The target is an SRPBCC family protein from Hyphomicrobiales, or possibly one domain of it: MLVLKSSVCVDASPQIVWEYLARVENVTHWVPAINKAWCEDNQSRGEGTVRHCKLDKFAIRETFIEWDEGRSFKYIATGAPMIKSASNRWSLEEINGQTLITSYAEIIVKGGVFGRLLEPMIFLATKYALPNALAPLKYYIETGKAFEGDAKDLPLAAAFC

The starting design is an 83-residue minibinder: SKKLEFLLKVLRASIVATEQAEKLLEELDAGEDDDEEEERKDRRLDFYMDAFVELLVLADGAMNDDDFDYDDVDFDFDAVMKN

The two are predicted to dock like this:
Amino acid sequence: MLVLKSSVCVDASPQIVWEYLARVENVTHWVPAINKAWCEDNQSRGEGTVRHCKLDKFAIRETFIEWDEGRSFKYIATGAPMIKSASNRWSLEEINGQTLITSYAEIIVKGGVFGRLLEPMIFLATKYALPNALAPLKYYIETGKAFEGDAKDLPLAAAFC
Amino acid sequence: SKKLEFLLKVLRASIVATEQAEKLLEELDAGEDDDEEEERKDRRLDFYMDAFVELLVLADGAMNDDDFDYDDVDFDFDAVMKN
Repeated sequence: MLVLKSSVCVDASPQIVWEYLARVENVTHWVPAINKAWCEDNQSRGEGTVRHCKLDKFAIRETFIEWDEGRSFKYIATGAPMIKSASNRWSLEEINGQTLITSYAEIIVKGGVFGRLLEPMIFLATKYALPNALAPLKYYIETGKAFEGDAKDLPLAAAFC
Repeated sequence: SKKLEFLLKVLRASIVATEQAEKLLEELDAGEDDDEEEERKDRRLDFYMDAFVELLVLADGAMNDDDFDYDDVDFDFDAVMKN
């Protein structure tokens, strides 16, 4: 099981931050790799929400299994290549009028021994991708606009407040 | 078998891509390059990361799709092994 934890400090109150995160199809505004996102049954928030994300080469189905309004949510994701399942918890902490957003991901690789040989590469790719999503997230919340350039051109977002 | 040979080819390419990506990440983190060289290294890093995603799709197909066509693969293994 692979575990990754990343954080970003956002200069906005937790209430403002939550409004951006809690409508979960908004993920297309800050995750560059996601081309399209939609929710089943027109439910875009709360426990039991099912989100679909389409990327260039595969699609992900995410089921929101925990939802603590204004504070955190957790989903289980399936559909990524060589990934049996992944979970990701997003949580908010207020620090001196700012919000620390934390992502805690757990990834289970499939394919037995062959998949285990790929784990270091999967870990590297995920570790690379998570910080590259947090800077656009910070930009999106602080400006109200999706960043239209290459996410790598954004400053590295501070991982603390 | 065709499956084993293909998976070994994917594994070899994945190892090379990982080694190059790790090297590039260390060099970029060191921050000793001028802007032009940093941009070049960023593009190379993106190449290897994109290649790895494609390799994962290929591995998943080969292992889990009974209809996987080992002879109809549009991936440039040589580009990964040489770059």

The site is largely hydrophobic. The target presents helical residues from Phe114 to Tyr128, beside loop residues Phe58, Pro81 and Met82, while its Lys57, Lys110 and Lys152 add positive charge. Two binder helices lie against this surface. All structures and binding outcomes here come from computation, not measurement. Each mutant is compared with the parent sequence, the best binder up to that point.

## Glu54Lys

What is the binding outcome of Glu54Lys? Predicted binding is essentially unchanged. Glu54, on helix 2, forms a salt bridge with target Lys57. Lysine gives up the bridge but still rests against that residue, suggesting that this charge pair contributes little. The parent sequence keeps Glu54.

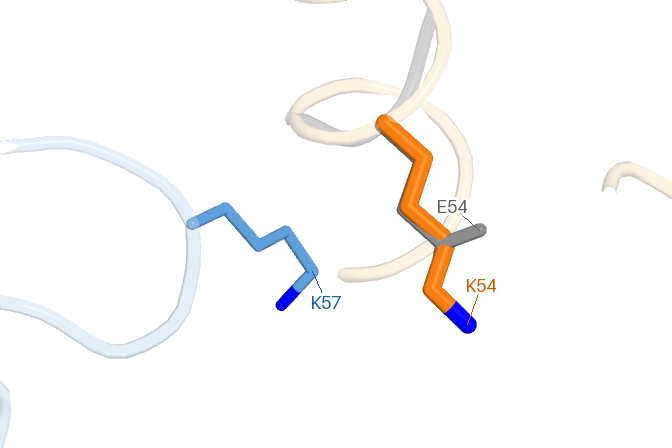
Glu54Lys beside target Lys57, with the old side chain gray, the new one orange and the target blue. In every panel, a dashed line is a polar contact in that particular model; a bond that most other predictions lack is treated as absent in the text.

## Ser14Ala

How would Ser14Ala change engagement with the target? It strengthens modelled engagement. Ser14, on helix 1, lies against target Met121. Alanine only grazes target Leu118 and Met121, while binder Leu56 gains contact with Leu118. Shedding a hydroxyl while staying small probably suits these nonpolar surroundings. Ala14 enters the parent sequence.

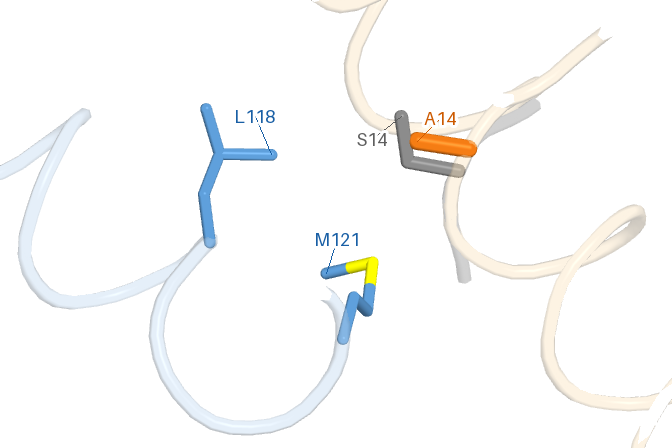
Ser14Ala with target Leu118 and Met121.

## Ala59Glu

What does Ala59Glu do to affinity? It lowers predicted affinity sharply. Ala59, on helix 2, nestles against target Met82 and Phe114. Glutamate keeps Met82 but trades Phe114 for Leu118, plausibly because it is too long for the space. A new hydrogen bond from binder Asp46 to target Tyr128 does not compensate, and Ala59 stays.

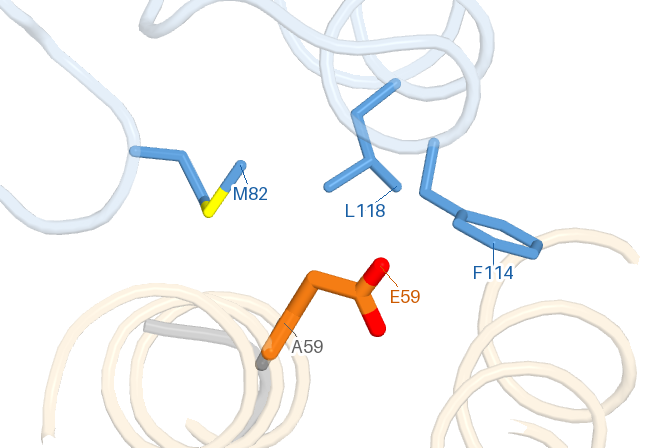
Ala59Glu with target Met82, Phe114 and Leu118.

## Phe52Met

Does Phe52Met make this a better binder? Yes, it is predicted to. On helix 2, both side chains meet target Met121 and Ala125, but methionine reaches Leu124 instead of Ile122. Nearby contacts shift: binder Val10 gains target Phe114, for example, as binder Leu11 loses it. A flexible side chain may let the helices settle more comfortably. Met52 joins Ala14 in the parent sequence.

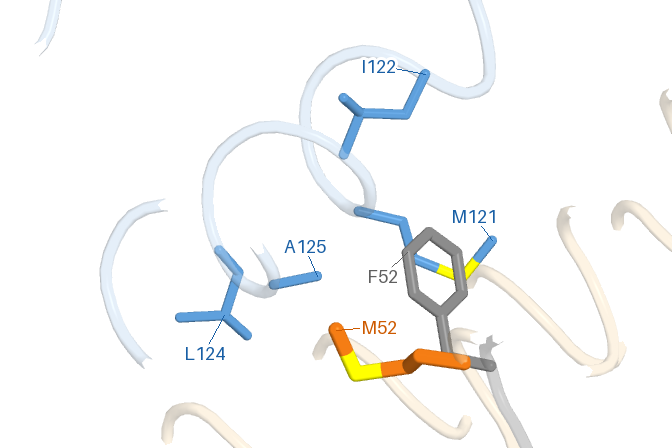
Phe52Met with target Met121, Ile122, Leu124 and Ala125.

## Met63Leu

How does binding fare with Met63Leu? Computed binding is about the same. Leucine preserves this helix 2 position's contact with target Phe114 and adds target Met82. Either hydrophobic side chain seems adequate, and Met63 stays.

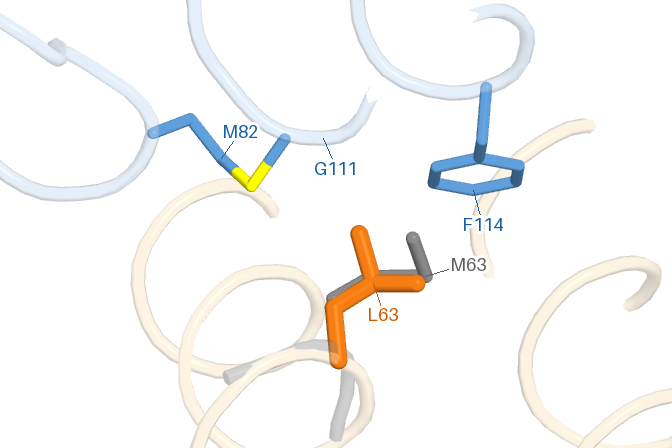
Met63Leu with target Met82, Gly111 and Phe114.

## Ala14Leu

How would Ala14Leu alter engagement? It weakens predicted engagement. Leucine still meets target Met121, but binder Val10, Met49 and Met52 lose target Phe114, Leu124 and Ala125, respectively. The added bulk may push neighbors out of place. Since alanine also beats serine, the position appears to prefer something both small and nonpolar. Ala14 remains.

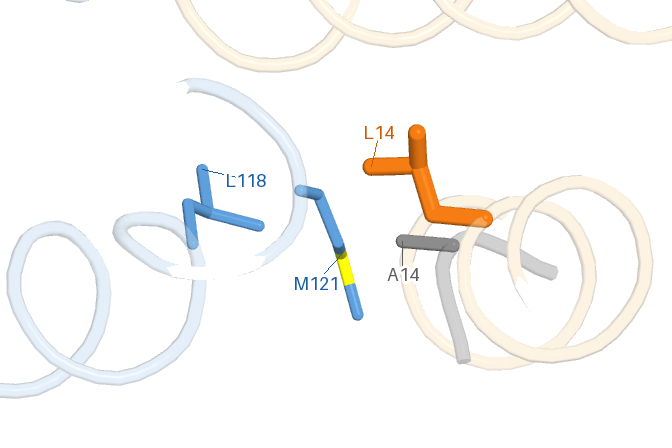
Ala14Leu with target Leu118 and Met121.

## Met52Leu

What does Met52Leu do to affinity? It lowers computed affinity. Methionine spans target Met121, Leu124 and Ala125, whereas leucine holds only Met121, and binder Leu56 also loses target Met82. An unbranched chain may follow this surface better than either branched leucine or a rigid ring. Met52 is retained.

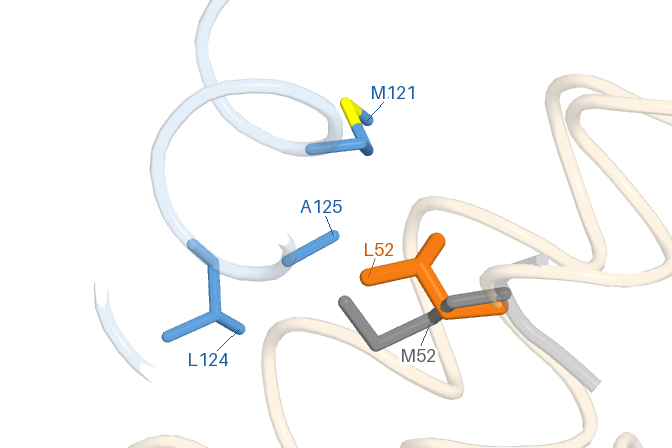
Met52Leu with target Met121, Leu124 and Ala125.

## Leu56Phe

Does Leu56Phe make a better binder? No, the prediction is a worse one. From helix 2, Leu56 links the target's loop residues Pro81 and Met82 with its helical Met121 and Ile122. Phenylalanine keeps all but Met82, and binder Leu55 loses Met121. The ring probably fits this junction less well, so Leu56 stays.

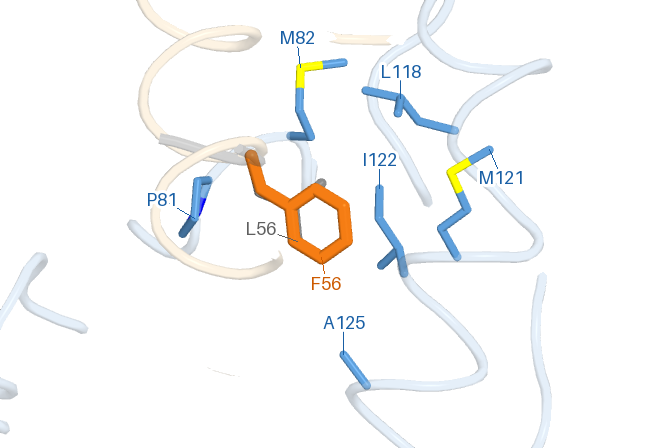
Leu56Phe among target residues including Pro81, Met82, Met121 and Ile122.

## Arg12Lys

What is the outcome of Arg12Lys? Modelled binding is effectively unchanged. Neither side chain makes lasting contact with the target from this helix 1 position, and both are positive, which likely explains the tolerance. The parent sequence keeps Arg12.

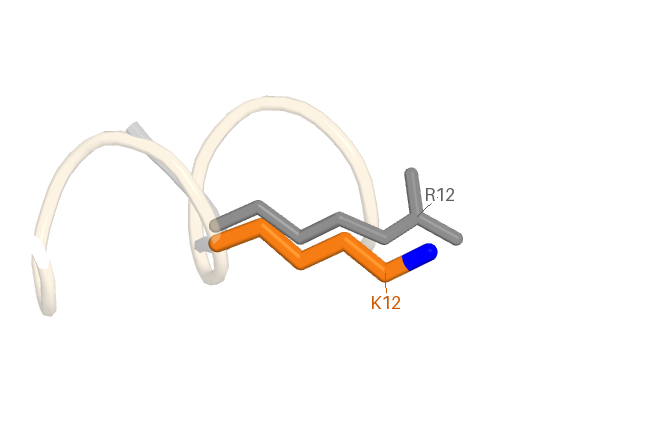
Arg12Lys, with no target residue near enough to draw.

## Ala21Ser

How would Ala21Ser change engagement? It leaves predicted engagement much as it is. On helix 1, both residues merely brush target Leu124. Binder Met49 and Met52 lose Leu124, and Met52 also loses target Ala125, without evident cost, so those contacts alone are unlikely to explain methionine's advantage at 52. Ala21 stays.

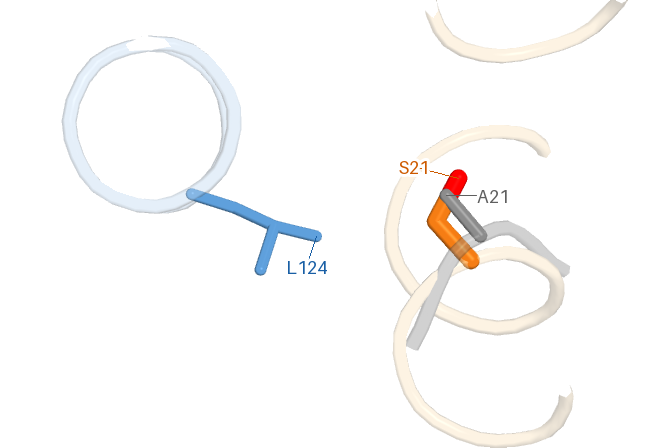
Ala21Ser beside target Leu124.

## Asp46Val

What does Asp46Val do to affinity? Nothing meaningful; predicted affinity holds steady. Asp46, on helix 2, forms a salt bridge with target Lys152, while valine finds no steady partner. This charge pair also appears dispensable, but the substitution is not carried forward.

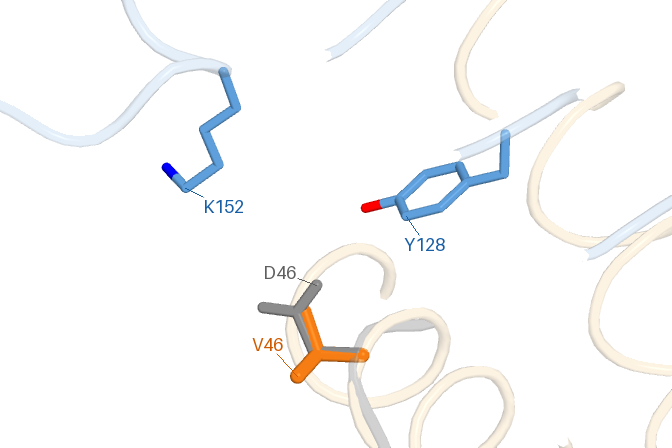
Asp46Val with target Tyr128 and Lys152.

## Ala59Leu

Does Ala59Leu improve the binder? No, the mutant is predicted to be far worse. Like glutamate, leucine keeps target Met82 and exchanges Phe114 for Leu118. Because a charged and a hydrophobic side chain both do so poorly, size is the likelier shared problem. Ala59 remains.

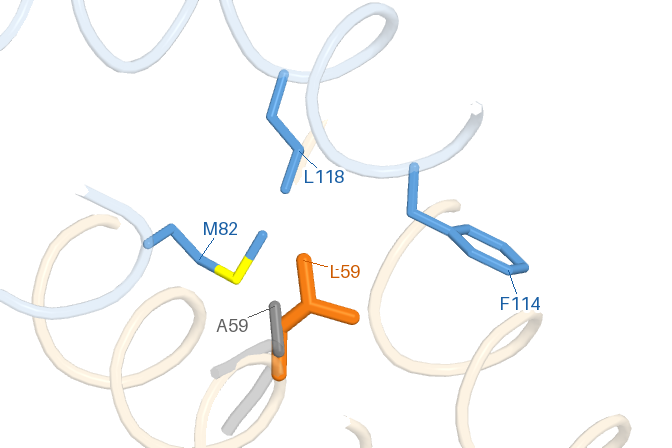
Ala59Leu with target Met82, Phe114 and Leu118.

## Ala59Pro

How does binding respond to Ala59Pro? Expected binding is about the same. Proline retains alanine's contacts with target Met82 and Phe114. Although it often disturbs helices, it is compact, and its tolerance here supports the idea of a size limit. The parent sequence keeps alanine.

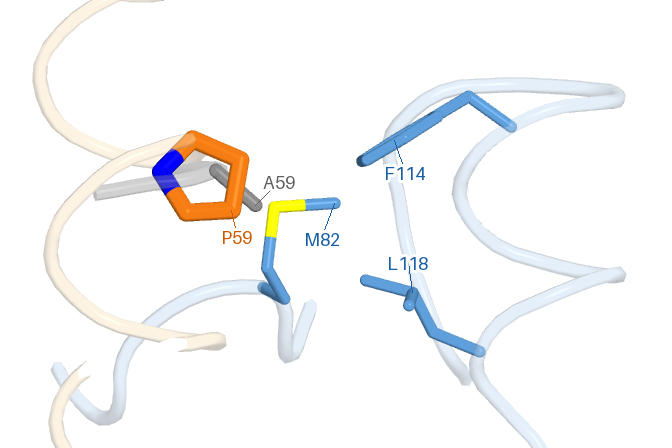
Ala59Pro with target Met82, Phe114 and Leu118.

## Leu45Met

How would Leu45Met affect engagement? Computed engagement is essentially unaltered. Both side chains reach from helix 2 to target Tyr128, whose ring seems to accept either nonpolar partner. Leu45 stays.

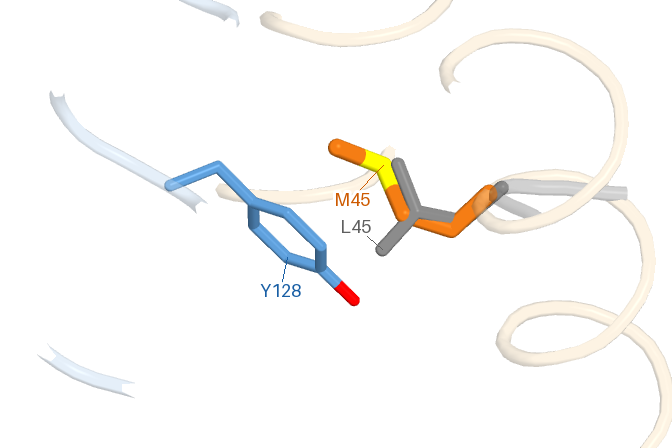
Leu45Met beside target Tyr128.

## Asp60Ser

What does Asp60Ser do to affinity? Modelled affinity holds steady. Asp60, on helix 2, hydrogen-bonds to the backbone of target Met82 and forms a salt bridge with target Lys110. Serine loses both interactions but still sits against target Pro81 and Met82. The polar bonds may only just repay the cost of stripping water from aspartate. Asp60 is retained.

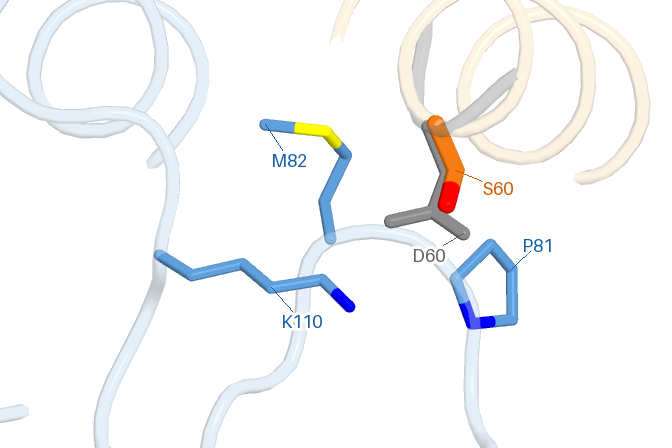
Asp60Ser with target Pro81, Met82 and Lys110.

## Asn64Asp

Does Asn64Asp make a better binder? No, it is predicted to be no different. Asn64, on helix 2, only skims target Met82 and Lys110. Aspartate forms a salt bridge with Lys110, but surrounding water may blunt its value. Asn64 stays.

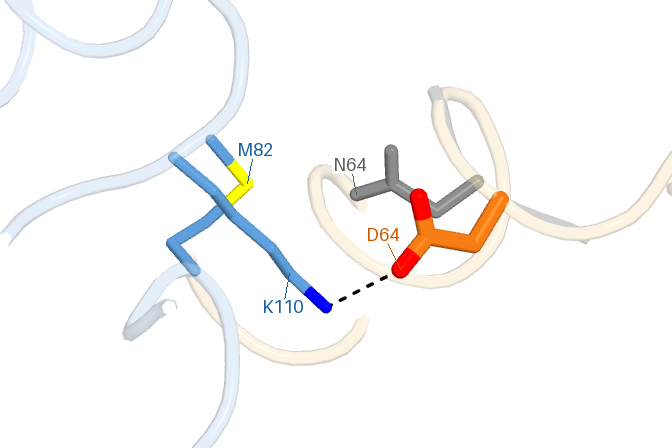
Asn64Asp with target Met82 and Lys110.

## Asn64Arg

What is the binding outcome of Asn64Arg? Predicted binding is again about the same. Arginine gives up asparagine's glancing contacts and may simply point away from target Lys110. With neither charge making a difference, the parent sequence stands.

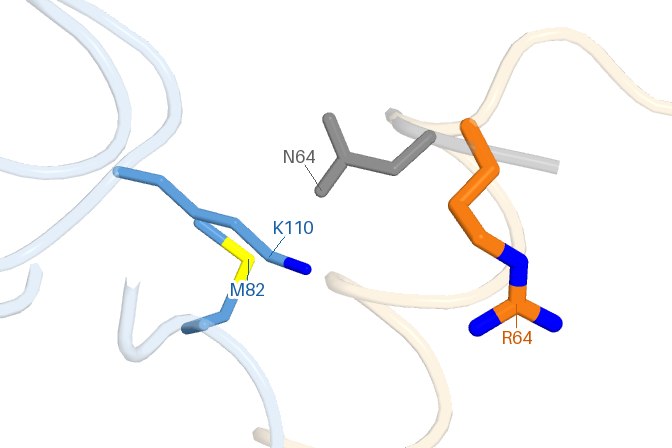
Asn64Arg with target Met82 and Lys110.

## Ala21Asp

How would Ala21Asp change engagement? It weakens modelled engagement. Aspartate, like alanine, only grazes target Leu124. Binder Met49 loses Leu124, but that also happens in the tolerated serine mutant, so the contacts do not explain the drop. A charge near nonpolar surface, or aspartate's poor fit in helices, could be responsible. Ala21 remains.

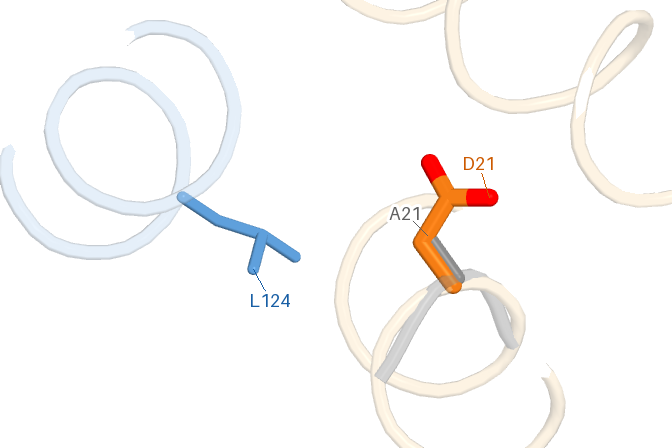
Ala21Asp beside target Leu124.

## What the predictions favor

The best design carries Ser14Ala and Phe52Met, has a confidently modelled interface and is predicted to bind better than the start: SKKLEFLLKVLRAAIVATEQAEKLLEELDAGEDDDEEEERKDRRLDFYMDAMVELLVLADGAMNDDDFDYDDVDFDFDAVMKN

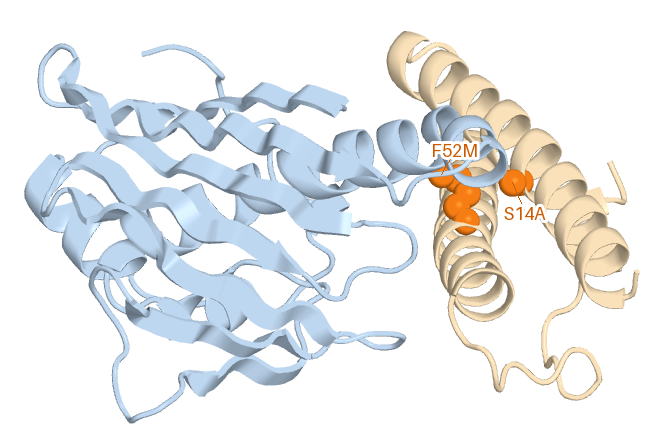
The final complex, with the target pale blue, the binder pale orange and the side chains from Ser14Ala and Phe52Met as orange spheres.

The predictions favor a closely fitted hydrophobic face, with binder positions 14, 52, 56 and 59 at its center. Position 14 does best with small, nonpolar alanine against target Met121, and position 52 with flexible methionine along the same target helix. Position 56 prefers leucine to phenylalanine where the target's loop and helix meet. Position 59 needs a compact residue beside target Met82 and Phe114. Farther out, binder positions 45 and 63 accept either leucine or methionine.

The predictions argue most strongly against long side chains at binder position 59, and also against bulk at 14, leucine at 52 and aspartate at 21. Adding or removing a single salt bridge to the target's lysines makes little difference in the mutants tried, so predicted gains are more likely to come from matching side-chain size and shape to the nonpolar surface.